A protein surface made largely of loops poses an awkward chemical problem: charged side chains, exposed backbone groups and small nonpolar patches lie side by side, and a binder must compensate for the water it displaces from the polar groups. The site considered here, on an ATP-grasp domain-containing protein from Actinomycetes, was of this kind, and the binder was a 65-residue miniprotein. All structures and binding outcomes described here came from computational prediction, and none was measured.

Target sequence: MPPTIVFPRRLTASAQRVRDAADRRGLTTTSLPTSDVPGDLTADHLHAGPTFADAVAPGLGITLLEAPATWLADLPREYVGRTVTAMPVAEAWRLRSPAFVKSPNDKSMRAMIYTDGTRLPGADAVDGGTTVLVSEIVTFSAEYRFHLLDGAVRASSQYAADGALHVGPVPDVVLGRAGAMLADLAATLPSAIVVDLGDIDDGLVVVEANAAWASGTYAADPDRVLDVVLRAAGPADAVRADDRRFVRGLV

Starting binder sequence: MKKATLDLSGYKSDPFISVFPKDEDGDTTVRLMFRKEKIQIYDIVLRADGSIDVYLNENIIQSVS

Structure prediction before any mutation:
């Protein structure tokens, strides 16, 4: 039987391109109207946001790969070009100066500059133990998304220029620099992951890692992106030994 | 004029509200976050074509075209 990949009923344009690639490849595509999983549904893969994926994946025996929550904060300074600190959001409520704050691996808050910790979601909106990353504010002149498989760039796209949406191919010189950098980081990540890199004054640095099963494509080739999605969200019994430490836990 | 309606009468606290910038599809999202037993996340998506989609925890619950 051909493998089955599950999507939510309503798709972004990028998710549609991944579904179309799955159809061209001969996969069975299934759209679920809700995150309620029919008792007789079998499936091998998914492509969806984290909340839908958390609801759907366990009942289907699908394992989801992601970077460690503190990954960005644990990288050597030369890869990030700025100070990044991991802490529970309850600690971040005490911030009294502006910082960039994001929640890794989920959508609990908008990633943005917060003027201080009182502007973050409070206990009425998030669990105080939720890990956030607090970063120095920097300006990226350009930002690029890389879909990685087995430590190599499988697909890529530029998505920003000077803080504004800018979708197009990654320049060749940037591809060469990114490939070398991402190969150096491969052991710190699952075999299938999305990594965003950005240009700052001193060169190319890591912006973040994102789960490949939840990430948009921008201008990346969706046939190649599909390879990464299928590995990142696949049957629990097919998880590679090297990927086991990167399995997303249930919440 | 297009109209979406949410019944939020079951929540005791005010939401945390976020506005996301226009995405690649040209869509703007307003997010409401409430805590009950678990966090409830409403996304009100103002689509580029003028339609409105409303999601609860990434499940579509209303579409207005």
């Amino acid at each position: 039987m051909p493998p089955t990949i599950v999507f939510p009923r309503r798709l972004t344009a990028s998710a549609q391109r991944v579904r179309d690639a799955a159809d061209r490849r001969g996969l069975t595509t299934t759209s679920l109207p809700t995150s309620d999983v029919p008792g007789d549904l079998t499936a091998d893969h998914l492509h969806a946001g984290p909340t839908f994926a958390d609801a759907v994946a366990p009942g289907l025996g699908i394992t989801l790969l992601e970077a460690p929550a503190t990954w960005l904060a644990d990288l050597p300074r030369e890869y990030v070009g700025r100070t990044v600190t991991a802490m529970p959001v309850a600690e971040a409520w005490r911030l009294r100066s502006p910082a960039f704050v994001k929640s890794p691996n989920d959508k609990s808050m908008r990633a943005m500059i917060y003027t201080d910790g009182t502007r973050l979601p409070g206990a009425d909106a998030v669990d105080g133990g939720t890990t956030v990353l607090v970063s120095e504010i920097v300006t990226f002149s350009a930002e690029y998304r890389f879909h990685l498989l087995d430590g190599a760039v499988r697909a890529s796209s530029q998505y920003a220029a000077d803080g504004a949406l800018h979708v197009g191919p990654v320049p060749d010189v940037v591809l060469g620099r990114a490939g070398a950098m991402l190969a150096d980081l491969a052991a710190t990540l699952p075999s299938a992951i999305v990594v965003d890199l950005g240009d700052i004054d001193d060169g190319l640095v890591v912006v973040e890692a994102n789960a490949a099963w939840a990430s948009g494509t921008y201008a990346a080739d969706p046939d190649r992106v599909l390879d990464v999605v299928l590995r990142a969200a696949g049957p629990a019994d097919a998880v590679r030994a090297d990927d086991r430490r990167f399995v997303r836990g249930l919440v | 004029m297009k109209k979406a309606t949410l019944d939020l009468s079951g929540y005791k606290s005010d939401p945390f509200i976020s506005v996301f910038p226009k995405d690649e599809d040209g869509d703007t999202t307003v997010r409401l976050m409430f805590r009950k037993e678990k966090i409830q996340i409403y996304d009100i998506v103002l689509r580029a074509d003028g339609s409105i989609d409303v999601y609860l925890n990434e499940n579509i619950i209303q579409s207005v075209s």

In the starting model, the binder's first strand laid F16 against target R119, L120 and P121, and F20 against target R110. Its second strand carried R35 to the acidic target loop running from D124 to D127. Binder D53, Y55 and I60 gathered around target R10, while binder E58 and N59 hydrogen-bonded to the target backbone. Each mutant was made from, and compared with, the best design so far, called the incumbent. Replacements always refer to the binder.

The first mutant, F16V, M33A, N57Y and N59H, was predicted to impair binding severely. No reliable pose emerged, so only the old contacts offered clues. Valine and alanine probably covered less of the target than F16 had around L120 and M33 at S108 and A125. Rings also displaced the small amides of N57, beside target T51, and N59, which had hydrogen-bonded to target S35.

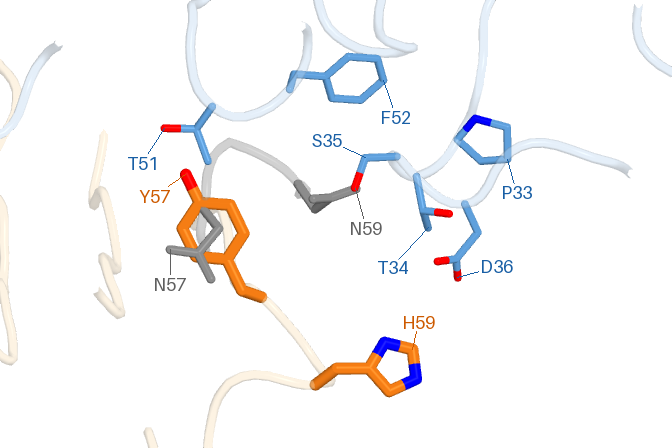
N59H and N57Y are laid onto the incumbent's pose near target T34, S35 and T51, with old side chains gray, new ones orange and target residues blue. Each close-up shows one of several predicted models, with close polar atoms joined by dashes; the text counts only contacts that most of the models share.

S13G, R35D, I60R and S63R together were predicted to be very harmful, leaving the binder's placement uncertain. Charge repulsion was a plausible cause. Binder R35 had formed a salt bridge with target D127, which aspartate would repel, and the new arginines occupied positions next to the positive target R10.

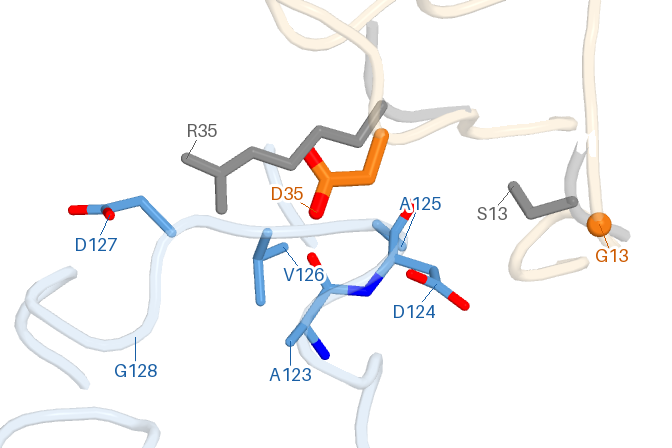
R35D and S13G are overlaid on the incumbent's pose beside target D124 through D127.

A large loss of binding was predicted for R31K, F34Y, D43A and Y55F. Binder R31 had hydrogen-bonded to the backbone of target K107, which the shorter lysine may not have reached, and Y55, lying against target R10, lost its hydroxyl. Without a trustworthy model of the complex, neither explanation could be checked.

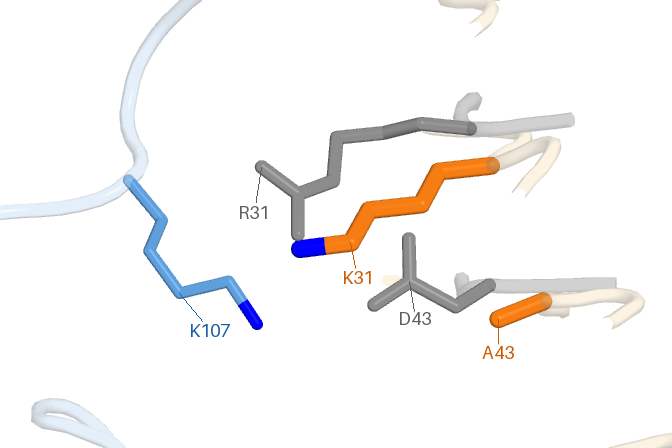
R31K and D43A appear on the incumbent's pose with target K107.

The combination of E24G, Y55A and E58I was predicted to be strongly harmful and gave no dependable pose. Binder E24 had paired with target R17 and rested on target Y218, while E58 had hydrogen-bonded to the backbone of target T51 and F52. Neither glycine nor isoleucine has a carboxylate for such bonds, and alanine lacks the ring that had met target R10.

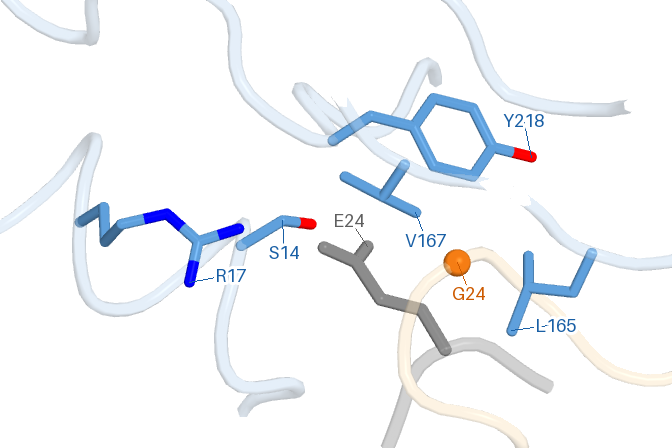
E24G is set on the incumbent's pose near target R17, V167 and Y218.

V19E, D43E and E58Y were predicted to impair binding greatly. The binder could not be placed with assurance, but tyrosine was probably a poor substitute for the E58 carboxylate, a group well suited to accepting bonds from backbone amides. V19E also added a charge where the binder had made a backbone hydrogen bond to target R110.

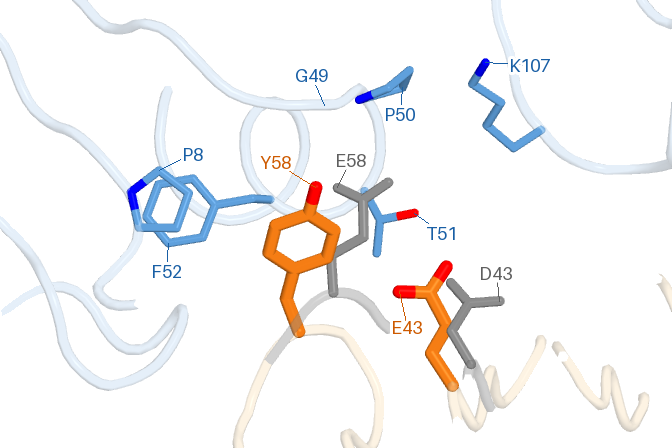
E58Y and D43E are shown with target G49, T51, F52 and K107.

For F16R, R35Q, D53G and N59Q, the predicted effect was very harmful, with no settled pose. The mutant gave up the charges behind the salt bridges from binder R35 to target D127 and from binder D53 to target R10. It also put arginine where phenylalanine had lain against target R119, possibly trading packing for repulsion.

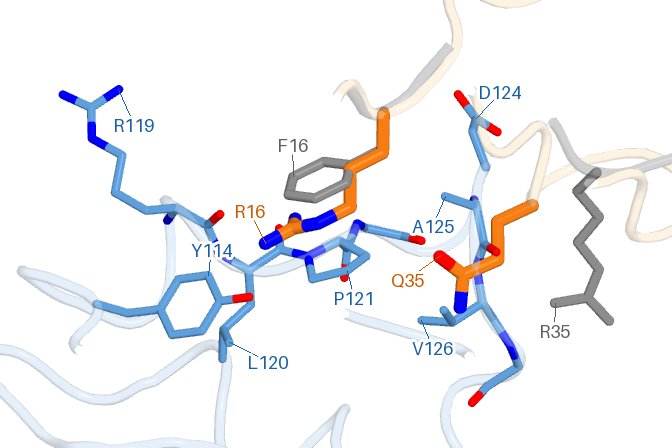
R35Q and F16R are laid onto the incumbent's pose near target R119, P121, D124 and D127.

The pair I39V and I60V was predicted to improve binding and became the incumbent. Each replacement removed one carbon from a branched nonpolar side chain. Binder V39 kept its contact with target V126 but let go of A125, V60 stayed against target R10, and binder R35 gained packing against target V126. Smaller side chains may have let the surfaces settle together, although neither replacement was tested alone.

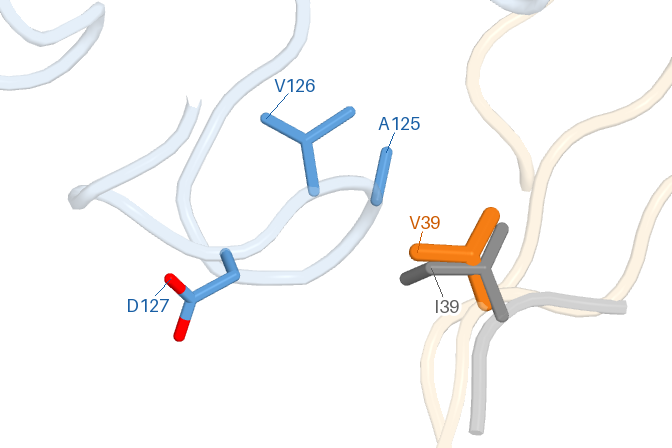
I39V is shown beside target A125, V126 and D127.

Adding G10E, D14P and R35K was predicted to be helpful, and all three were carried forward. Lysine did what arginine had done, keeping the backbone hydrogen bond to target D124, the packing along that loop and the salt bridge to target D127. Binder positions 10 and 14 had no lasting contact with the target before or after, so the contacts did not explain the gain.

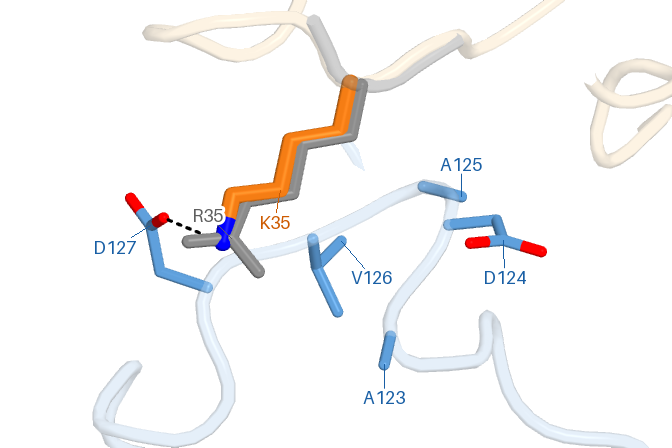
R35K is shown along target A123 through D127.

P21D, E58D, N59D and S63R were predicted to impair binding sharply, and no reliable complex resulted. D58 kept the charge of E58 but perhaps lacked the reach to bond to the backbone of target T51 and F52. D59 added a neighboring negative charge, while R63 put a positive one where serine had hydrogen-bonded to target R10.

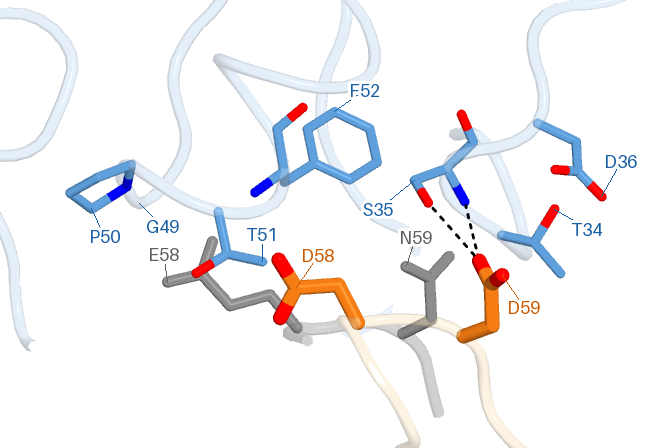
E58D and N59D appear with target T34, S35, T51 and F52.

The mutant carrying S13D, R31T and N59H was predicted to be highly harmful to binding. Its pose was unresolved, but each replacement had altered a hydrogen-bonding residue. Binder S13 had bonded to target D124, which aspartate would be expected to repel. Threonine was probably too short to follow R31 to the backbone of target K107 and S108, and histidine may have fitted target S35 poorly.

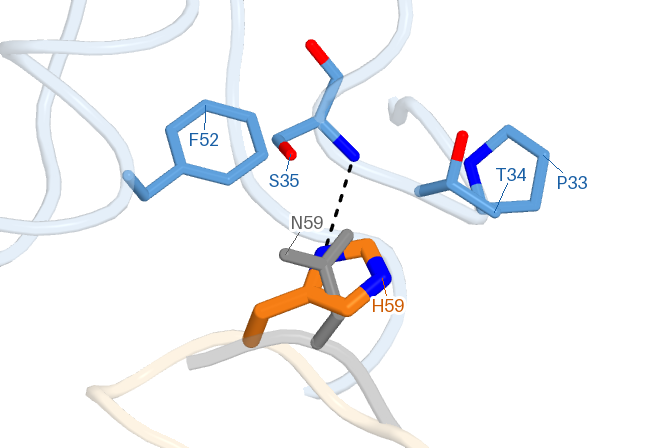
N59H is shown near target T34, S35 and F52.

With E24D, M33V and K35D, binding was predicted to be badly impaired, and the binder had no well-defined position. Aspartate at 35 again set a negative charge against the acidic target loop. The other replacements shortened side chains that had reached target R17, in the case of E24, and target S108 and P121, in the case of M33.

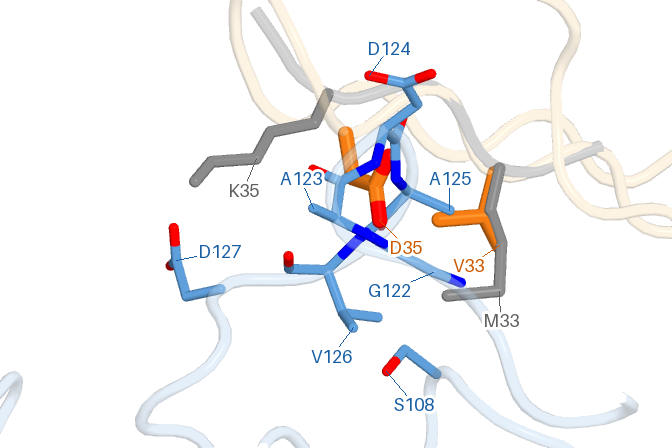
K35D and M33V are overlaid on the incumbent's pose near target S108, D124 and D127.

F34E, K35A, Y55F and E58I were predicted to do great harm and yielded no credible pose. Alanine could not keep the salt bridge from K35 to target D127, and E34 brought an acid near target D124. Y55F and E58I had each appeared in a poor mutant before, but always with other replacements, so their separate costs remained unknown.

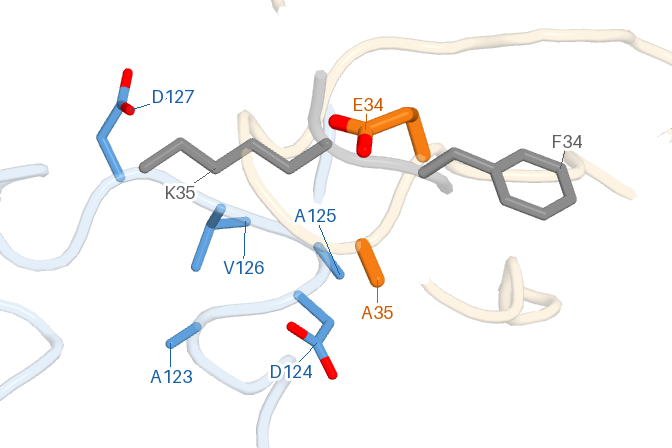
K35A and F34E are set on the incumbent's pose beside target A123 through D127.

A4V with F20Y was predicted to be harmful. Tyrosine lay against target R110 as phenylalanine had, and V4 made no stable target contact. Elsewhere, binder R31 lost its packing against target S108 and K35 its packing against target D127, while E24 gained contact with target L165. These shifts may have mattered, but could not be traced to either replacement.

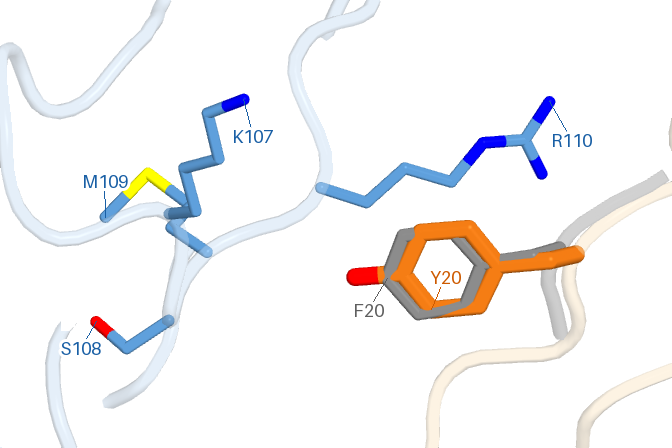
F20Y is shown with target K107 through R110.

F20Y combined with K36N, I41L and L56Y was predicted to improve binding, and this mutant became the incumbent. Y20 still met target R110, L41 took over the contact with target S108, and neither N36 nor Y56 steadily touched the target. Binder M33 gained packing against target M109 and N59 against target F52, perhaps outweighing the loss of R31's packing on target S108 and K35's salt bridge to target D127. Because F20Y had now accompanied both a loss and a gain, its partners probably made the difference.

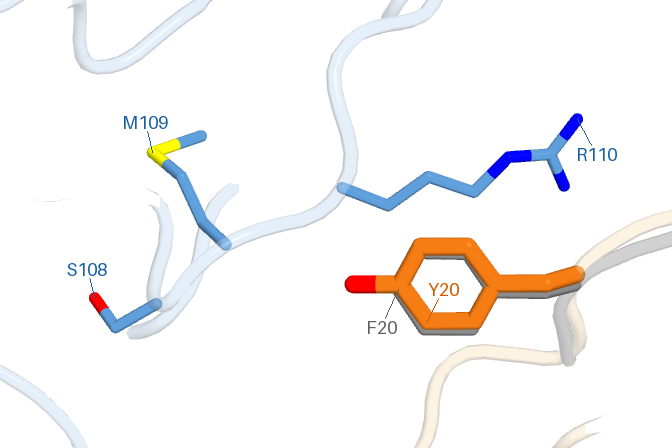
F20Y appears beside target S108, M109 and R110.

Y20F and K35H were predicted to impair binding severely, with no convincing pose. Phenylalanine had served at position 20 in earlier incumbents, which made K35H the likelier cause. A short, mostly neutral ring may have been unable to follow the acidic target loop from D124 to D127 as the flexible, positive lysine did.

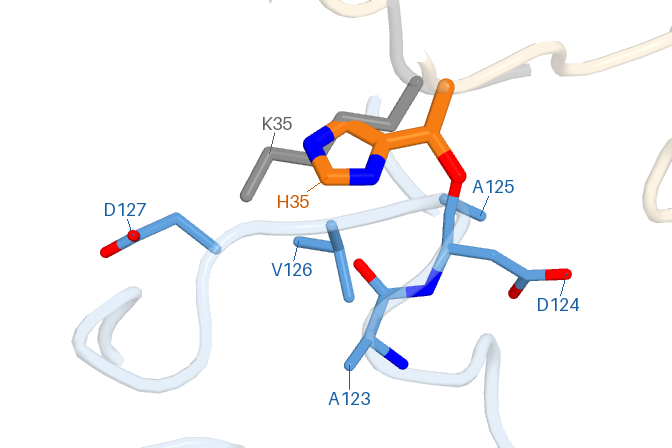
K35H is shown along target A123 through D127.

The set Y20W, F34W and Y55H was predicted to be harmful. W20 kept the contact with target R110, and W34 only grazed the target, but H55 no longer rested against target R10, a plausible source of the loss. Binder S13 also lost its packing against target D124, and M33 shifted from target M109 toward A125 and V126.

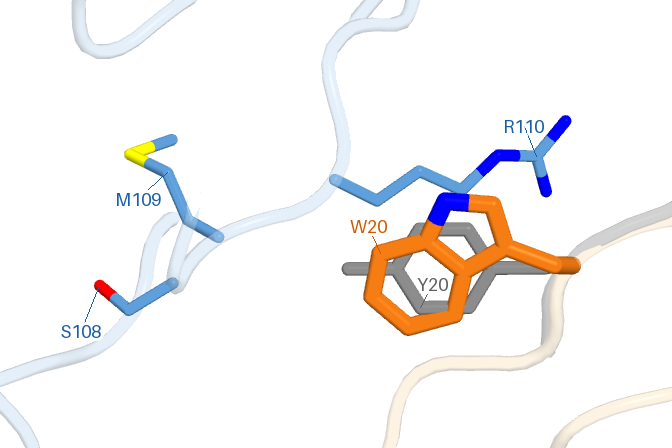
Y20W is shown beside target S108, M109 and R110.

The best design overall therefore carried G10E, D14P, F20Y, R35K, K36N, I39V, I41L, L56Y and I60V. Together these replacements were predicted to improve binding greatly over the start, and the interface was modelled with confidence.

Final binder sequence: MKKATLDLSEYKSPPFISVYPKDEDGDTTVRLMFKNEKVQLYDIVLRADGSIDVYYNENVIQSVS

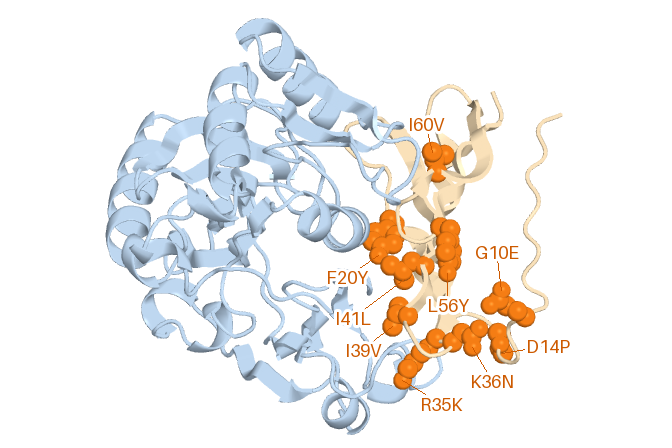
The whole final complex is shown with the target pale blue, the binder pale orange and the side chains that differ from the start as orange spheres.

The predictions favored a binder that matched each part of this mixed surface, although grouped replacements made every single-position preference an inference. Binder position 35 suited a long, positive side chain, lysine or arginine, along the acidic target loop. Aromatic rings suited the target's arginines, with binder F16 at R119, phenylalanine or tyrosine at position 20 against R110, and Y55 at R10, supported by the salt bridge from binder D53. The other polar anchors were binder E24 at target R17, R31 at the backbone of target K107 and S108, E58 at that of target T51 and F52, and N59 at target S35. Binder M33, V39, L41 and V60 supplied nonpolar packing.

The predictions disfavored mutants that put acids near target D124 and D127, added arginines near the target's own, or shortened or reshaped the polar anchors. The predicted gains came in mutants that combined conservative replacements at the interface with changes outside it, leaving those anchors in place.